# Mutating a nanobody against an ABM domain-containing protein

The target is an ABM domain-containing protein from an Actinomycetes bacterium.

Target sequence: MESFYLIATIKPRHDKVVEAKEALRTLVAATKAEPGCEVYDLVFGTGGFEGAGSMDAGDWLMIERWASRVAWDAHMESAHVKHLSSIQKDFLREPSQLRFYTVN

Starting nanobody (numbered sequentially, not by an antibody scheme): QVQLQESGGGLVQAGGSLRLSCAASGRTFSTYYMGWFRQAPGKEREFVATITPSGRSTYYTDSVKGRFTISRDNAKNTVYLQMNSLKPDDTAVYYCAATEGWAFGSDDPSWYDYWGQGTQVTVSS

Folding the sequences together gives this model.
Amino acid sequence: MESFYLIATIKPRHDKVVEAKEALRTLVAATKAEPGCEVYDLVFGTGGFEGAGSMDAGDWLMIERWASRVAWDAHMESAHVKHLSSIQKDFLREPSQLRFYTVN
Amino acid sequence: QVQLQESGGGLVQAGGSLRLSCAASGRTFSTYYMGWFRQAPGKEREFVATITPSGRSTYYTDSVKGRFTISRDNAKNTVYLQMNSLKPDDTAVYYCAATEGWAFGSDDPSWYDYWGQGTQVTVSS
Repeated sequence: MESFYLIATIKPRHDKVVEAKEALRTLVAATKAEPGCEVYDLVFGTGGFEGAGSMDAGDWLMIERWASRVAWDAHMESAHVKHLSSIQKDFLREPSQLRFYTVN
Repeated sequence: QVQLQESGGGLVQAGGSLRLSCAASGRTFSTYYMGWFRQAPGKEREFVATITPSGRSTYYTDSVKGRFTISRDNAKNTVYLQMNSLKPDDTAVYYCAATEGWAFGSDDPSWYDYWGQGTQVTVSS
């Protein structure tokens, strides 16, 4: 499989926003150093403009682009992803949902 | 419209072996963490094992380490649990579970989005 985009939902606990941002910033820094990581951006909802919102309040996305499935598989086996998995319940209220997209 | 279906349960003598299978239909699970849980009568559902999307990393509850092996075949969209050296305490309904999220090492059933209906394993003494 060639390169692809991945959008992951991120649902922080409402009383743990600071902790969630810190943990995810650490994940972002380590992930950007991985071979085949082309995009890895944590993005936050703005609540929309003039009432034209795009997300539930307080929910975030990770916008990702990977050079290959092999690179993404290696990412999912990495120490930094495994570490996040071990602590994520402390600051996320739900597991992330992943959506995969190709580019034409 | 995702369905998980366990099979391979049954009655076995202590010390015996069984292999459980979990077939996914409706969509491919090659990008999902998969896991096995079990529930004995009168007890809460407990974590048994989990496996990464690629199948390279596994995590087990302490009571099954060295006896149980989780594996997956992404081409067949199937997850397995090989259970060796079975004990009466392993008697339970075994459930296959799946999540898209980062669930490696997760022993919490609430983190899994999809569940099978279960298969009974009974270990006689």

Nothing here is measured in a lab: every structure and outcome is a computed prediction.

## Design 1: F104A

The binder's Phe104, in CDR3, rests against Lys82 on a target helix. Which is predicted to bind more tightly, the F104A variant or the starting nanobody?

The variant, which becomes the incumbent. Ala104 makes a backbone hydrogen bond to the target's Ser85, and the binder's Trp102 now reaches Leu24. Removing the ring probably lets the loop settle closer to the helix.

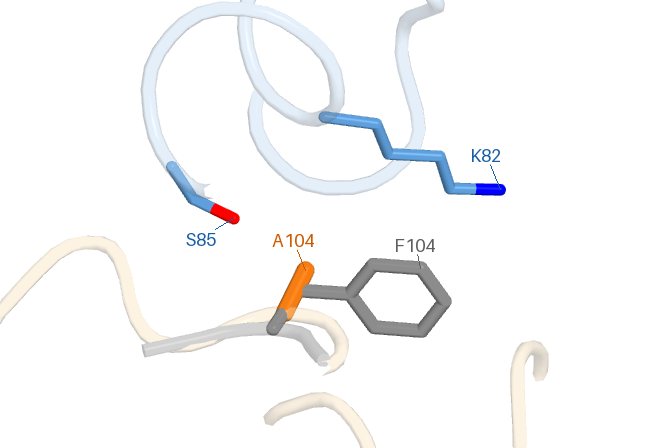
F104A, with the old side chain in gray, the new one in orange and the target's Lys82 and Ser85 in blue. Throughout, dashed lines are the polar contacts of just the one model drawn; the description keeps to bonds found in a majority of the models.

## Design 2: G55R and Y59R

In CDR2, Gly55 only grazes the target's Glu77, and Tyr59 its Lys82. Do G55R and Y59R make a better predicted binder?

No, a far worse one. The complex can no longer be placed with confidence, so contacts offer no explanation. Lost glycine flexibility or added positive charge near Lys82 could contribute.

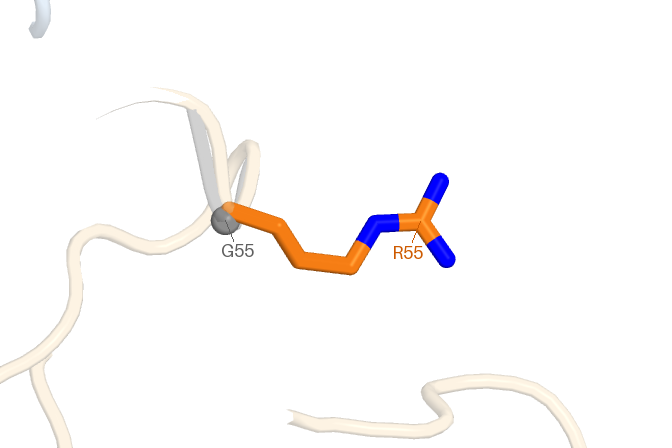
G55R, with no target residue close enough to be drawn.

## Design 3: A104L

The binder's Ala104 hydrogen-bonds through its backbone to the target's Ser85. How does A104L affect the modelled bound state?

It is greatly destabilised, and Ala104 stays. Leucine leans on Lys82, as phenylalanine did, while the Ser85 bond disappears and the binder's Trp102 loses the target's Val81. Both larger residues trail alanine, suggesting that bulk here holds the loop away.

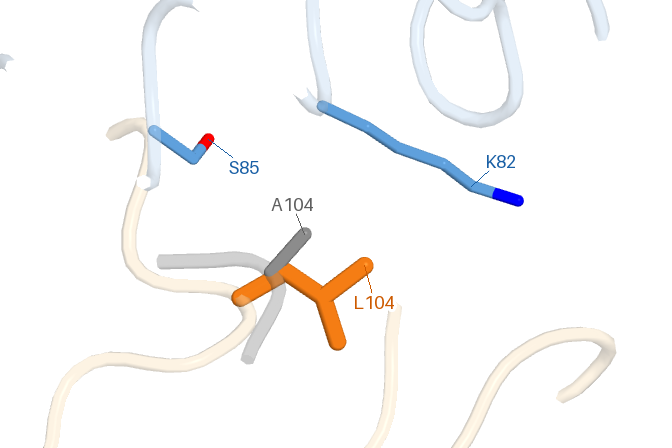
A104L beside the target's Lys82 and Ser85.

## Design 4: E100Q and W102F

In CDR3, Glu100 lies against the target's strand residues Gln97 and Leu98. Trp102 fills a largely hydrophobic pocket lined by Ile10, Leu24, Leu27, Met76, Val81, Leu84 and Ser85. Are E100Q and W102F good or bad for predicted binding?

Good, and both join the incumbent. Gln100 hydrogen-bonds to the backbone of Leu98, while Phe102 touches Met76, Val81, Leu84 and Ser85 and keeps a backbone bond to Gln88. A neutral amide may suit the strand, or a smaller ring may fit more easily, but neither mutation can be credited alone.

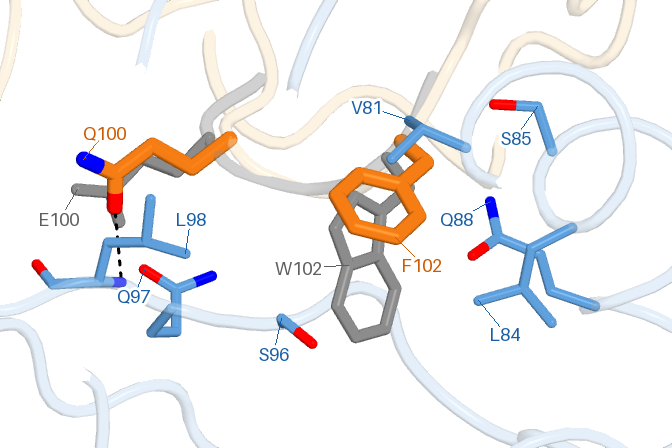
W102F and E100Q among target residues including Val81, Leu84, Gln88 and Leu98.

## Design 5: D113H

The binder's Asp113, in CDR3, hydrogen-bonds to the target's Gln97. Which is expected to bind more tightly, the D113H variant or the incumbent?

The variant, so His113 is carried forward. It lies against the target's Pro95 and Gln97. The binder's Phe102 gains Leu27 and a backbone bond to Ser85 but loses Met76, and Gly101 loses its backbone bond to Ser96. A ring plausibly suits the proline surface better than a carboxylate does.

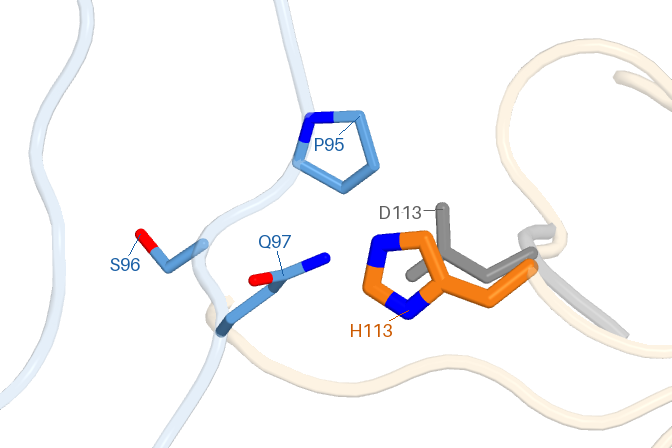
D113H beside the target's Pro95, Ser96 and Gln97.

## Design 6: Y59R

The binder's Tyr59 brushes the target's Lys82. Does Y59R on its own improve predicted binding?

No, it worsens it. Arg59 finds no lasting partner, and the binder's Phe102 and Ala104 lose their packing against Ser85 and Lys82, respectively. Tyrosine may help support the neighbouring loop. The milder loss than in design 2 hints that G55R also hurt there, though the incumbent has since changed.

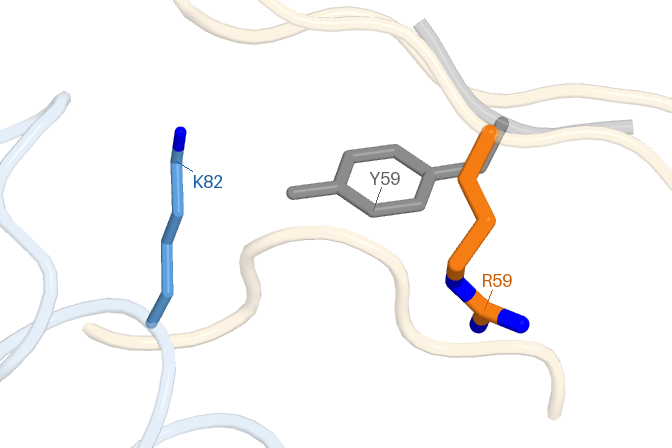
Y59R near the target's Lys82.

## Design 7: S54R and F102W

Ser54, in CDR2, touches the target's Asp73 and hydrogen-bonds to Glu77. The binder's Phe102 sits against Ile10, Leu27, Leu84 and Ser85. What do S54R and F102W do to the computed bound state?

They destabilise it severely. Arg54 forms a salt bridge with Asp73, but gives up the Glu77 bond and approaches the target's positively charged Arg69. Trp102 reaches additional pocket residues. Repulsion or crowding may outweigh these gains, and the blame cannot be divided.

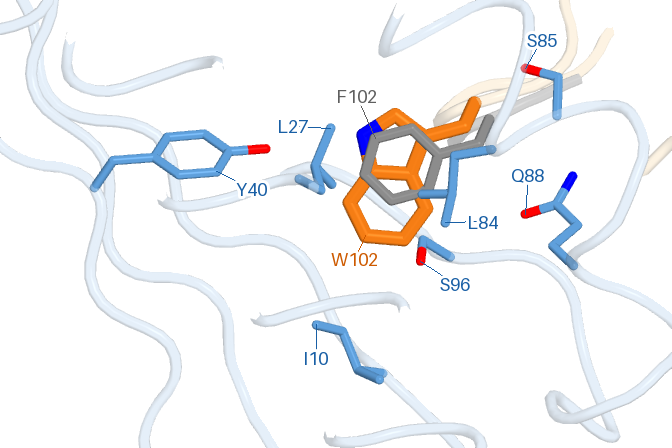
F102W among target residues including Ile10, Leu27, Leu84 and Ser85.

## Design 8: S30V and Y33W

In CDR1, Ser30 hydrogen-bonds to the target's Arg69 through both side chain and backbone, and Tyr33 rests on Met76. Are S30V and Y33W good or bad for modelled binding?

Very bad. Val30 keeps the backbone bond but has no hydroxyl for the other, and Trp33 still meets Met76. The binder's Phe102 loses its backbone bonds to Ser85 and Gln88, perhaps because the larger ring at 33 displaces CDR3. Either mutation could be responsible.

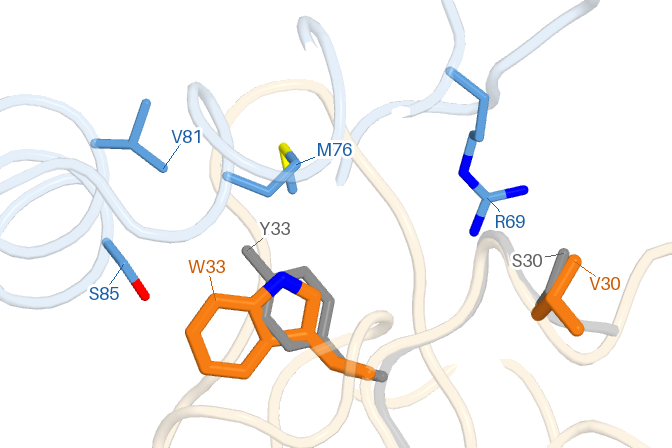
Y33W and S30V near the target's Arg69, Met76, Val81 and Ser85.

## Design 9: R56K

Arg56, in CDR2, lies along the target's Glu77 and hydrogen-bonds to the backbone of Asp73. Which is predicted to hold the target more tightly, the R56K variant or the incumbent?

Neither; they look about equivalent, and Arg56 stays. Lysine keeps the Glu77 contact without the Asp73 bond, so a long, positive side chain may be enough here.

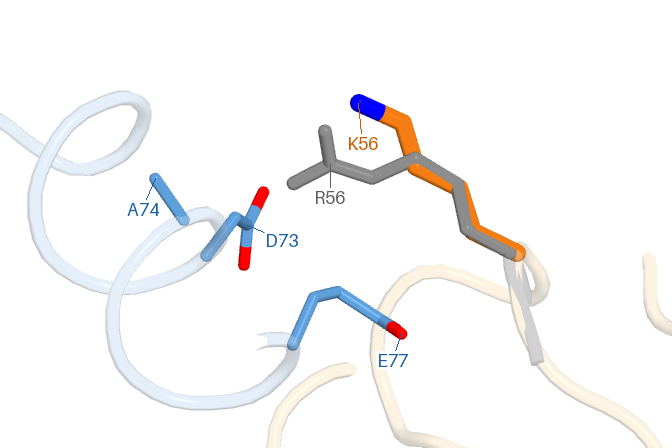
R56K beside the target's Asp73, Ala74 and Glu77.

## Design 10: S54T and A103F

The binder's Ser54 touches the target's Asp73 and bonds to Glu77, while Ala103, in CDR3, makes a backbone bond to Ser85. Do S54T and A103F yield a better predicted binder?

No, a much worse one. Both hydrogen bonds survive, although the binder's Phe102 no longer presses against Ser85. The contacts do little to explain so large a drop; added bulk at either site is a possible cause.

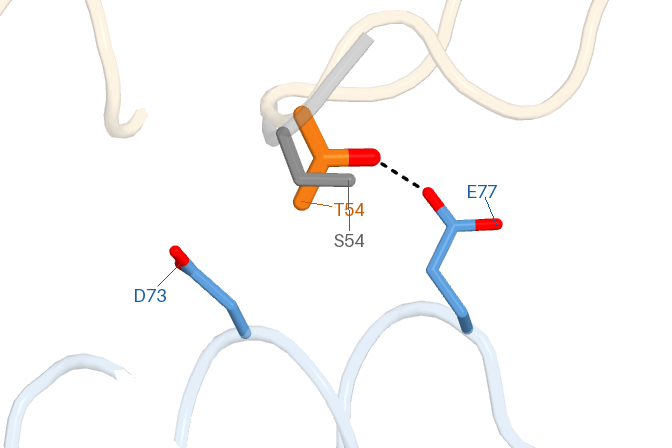
S54T beside the target's Asp73 and Glu77.

## Design 11: T52Y and F102Y

Thr52, in CDR2, hydrogen-bonds to the target's Glu77, and the binder's Phe102 occupies the pocket. How do T52Y and F102Y affect the modelled complex?

They strongly destabilise it. Tyr52 spreads across Met76, Glu77 and Lys82 without the Glu77 bond. Tyr102 finds hydrogen bonds to the target's Tyr40 and His75, but the binder's Ala103 and Ala104 lose theirs to Ser85. Either larger side chain may push CDR3 out of position.

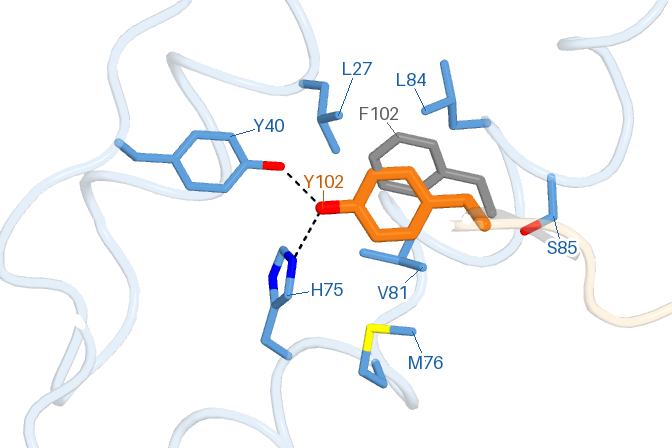
F102Y among target residues including Tyr40, His75, Met76 and Leu84.

## Design 12: Y59T

The binder's Tyr59 sits at the edge of the interface, just reaching the target's Lys82. Is Y59T good or bad for predicted binding?

Bad. Thr59 makes no stable contact, and the binder's Phe102 and Ala103 lose interactions with Ser85. Since neutral threonine and charged arginine both fall short, losing the tyrosine is a likelier explanation than charge alone.

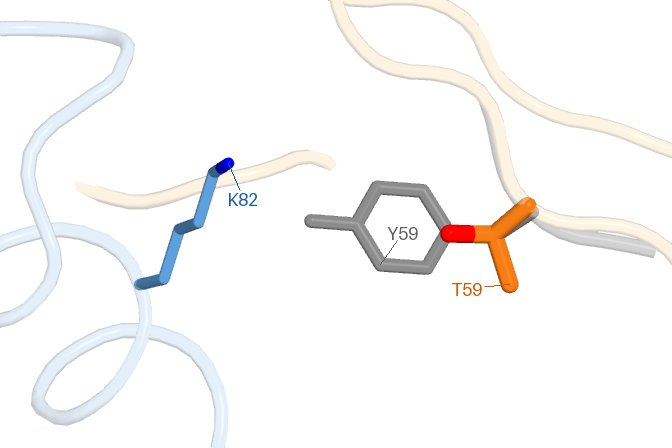
Y59T near the target's Lys82.

## Design 13: S57N

Ser57, in CDR2, hydrogen-bonds to the target's Glu77 and Lys82. Which is expected to bind more tightly, the S57N variant or the incumbent?

The incumbent, by a wide margin. Asn57 bonds to Glu77 but not Lys82, and despite new contacts elsewhere, the binder's Phe102 and Ala103 lose their backbone bonds to Ser85. A compact hydroxyl, able to donate and accept, seems better suited to bridging the two charges.

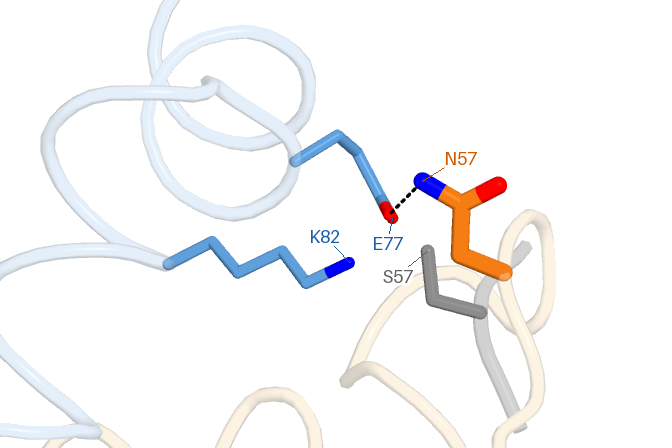
S57N beside the target's Glu77 and Lys82.

## Design 14: Y33R and T52D

The binder's Tyr33 rests on the target's Met76, and Thr52 bonds to Glu77. Do Y33R and T52D make a better binder in the prediction?

No, a far worse one. Arg33 has no consistent partner, Asp52 puts a negative charge next to Glu77, and the binder's Ser57 loses its bonds to Glu77 and Lys82. Repulsion probably disrupts this polar cluster, though uncovering Met76 may also matter.

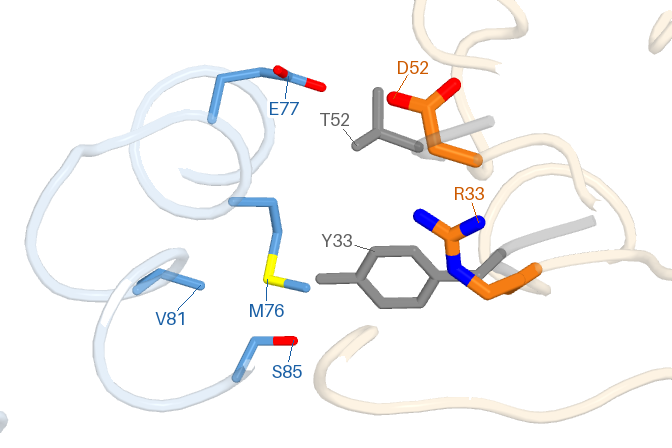
T52D and Y33R near the target's Met76, Glu77, Val81 and Ser85.

## Design 15: G101Q and F102V

Gly101, in CDR3, skims the target's Met76, Ser96 and Leu98, while neighbouring Phe102 fills the pocket. What is the impact of G101Q and F102V on the computed bound state?

It is heavily destabilised. Gln101 only grazes Ser96 and Val102 only Gln88, while the binder's Ala103 and Ala104 lose contacts with the helix. Valine is probably too short for the pocket, and replacing glycine may also strain the loop.

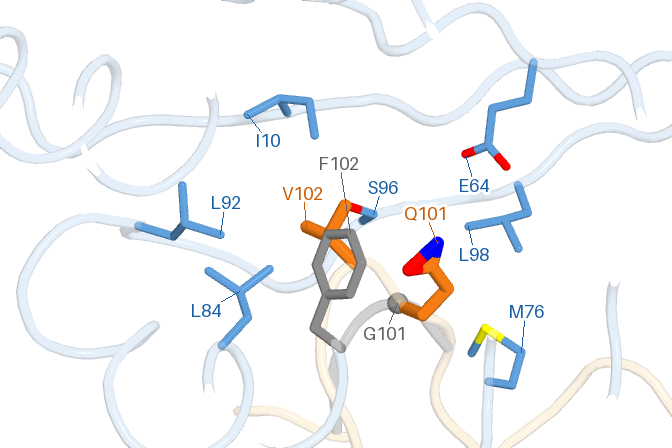
F102V and G101Q among target residues including Ile10, Met76, Leu84 and Ser96.

## Design 16: S54I and F102W

The binder's Ser54 offers its hydroxyl to the target's Glu77, and Phe102 contacts Ile10, Leu27, Leu84 and Ser85. Are S54I and F102W good or bad for predicted binding?

Very bad. Ile54 touches Asp73 and Glu77, but its side chain cannot hydrogen-bond. Trp102 again reaches more of the pocket, and the binder's Asp107 gains a salt bridge with Lys89. As in design 7, the lost hydroxyl and the larger ring are both plausible causes.

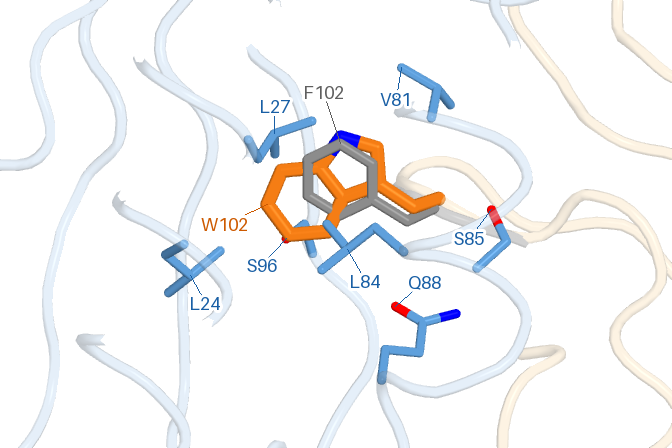
F102W among target residues including Leu24, Leu27, Val81 and Leu84.

## The best design and what the target wants

The best design is design 5, carrying E100Q, W102F, F104A and D113H. It is predicted to bind far better than the starting nanobody, with a confidently modelled interface.

Final sequence: QVQLQESGGGLVQAGGSLRLSCAASGRTFSTYYMGWFRQAPGKEREFVATITPSGRSTYYTDSVKGRFTISRDNAKNTVYLQMNSLKPDDTAVYYCAATQGFAAGSDDPSWYHYWGQGTQVTVSS

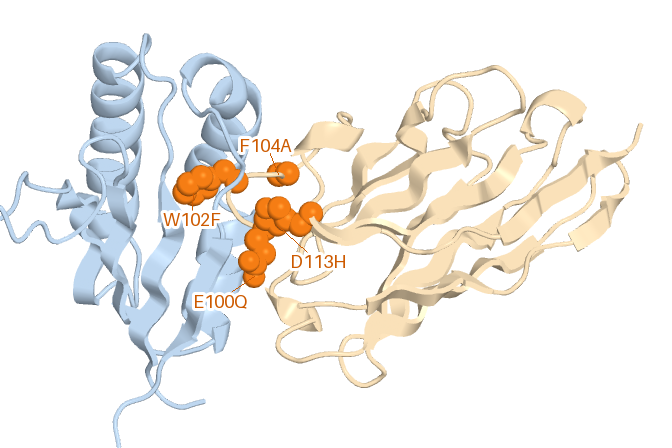
The final complex, with the target in pale blue, the binder in pale orange and the mutated side chains as orange spheres.

In CDR3, the predictions favor an aromatic ring at 102 in the pocket formed by the target's Ile10, Leu27 and Leu84. Phenylalanine does best, though it is never changed alone. A small residue at 104 appears to let the loop's backbone reach Ser85. Gln100 and His113 suit the target's stretch from Pro95 to Leu98, while the untested Asp108 and Trp111 hold Lys89 and its surroundings.

In CDR2, they favor small hydroxyl side chains around the target's Glu77: Thr52, Ser54 and Ser57, with the clearest evidence for Ser57. Arginine or lysine serves at 56, and Tyr59 is worth keeping despite its light contact. In CDR1, the best design retains Ser30 against Arg69 and Tyr33 against Met76.

The predictions argue against bulk at 104, an emptied pocket, like charges placed together, and trading CDR2's hydrogen bonds for larger side chains. Extra contacts alone do not ensure better predicted binding.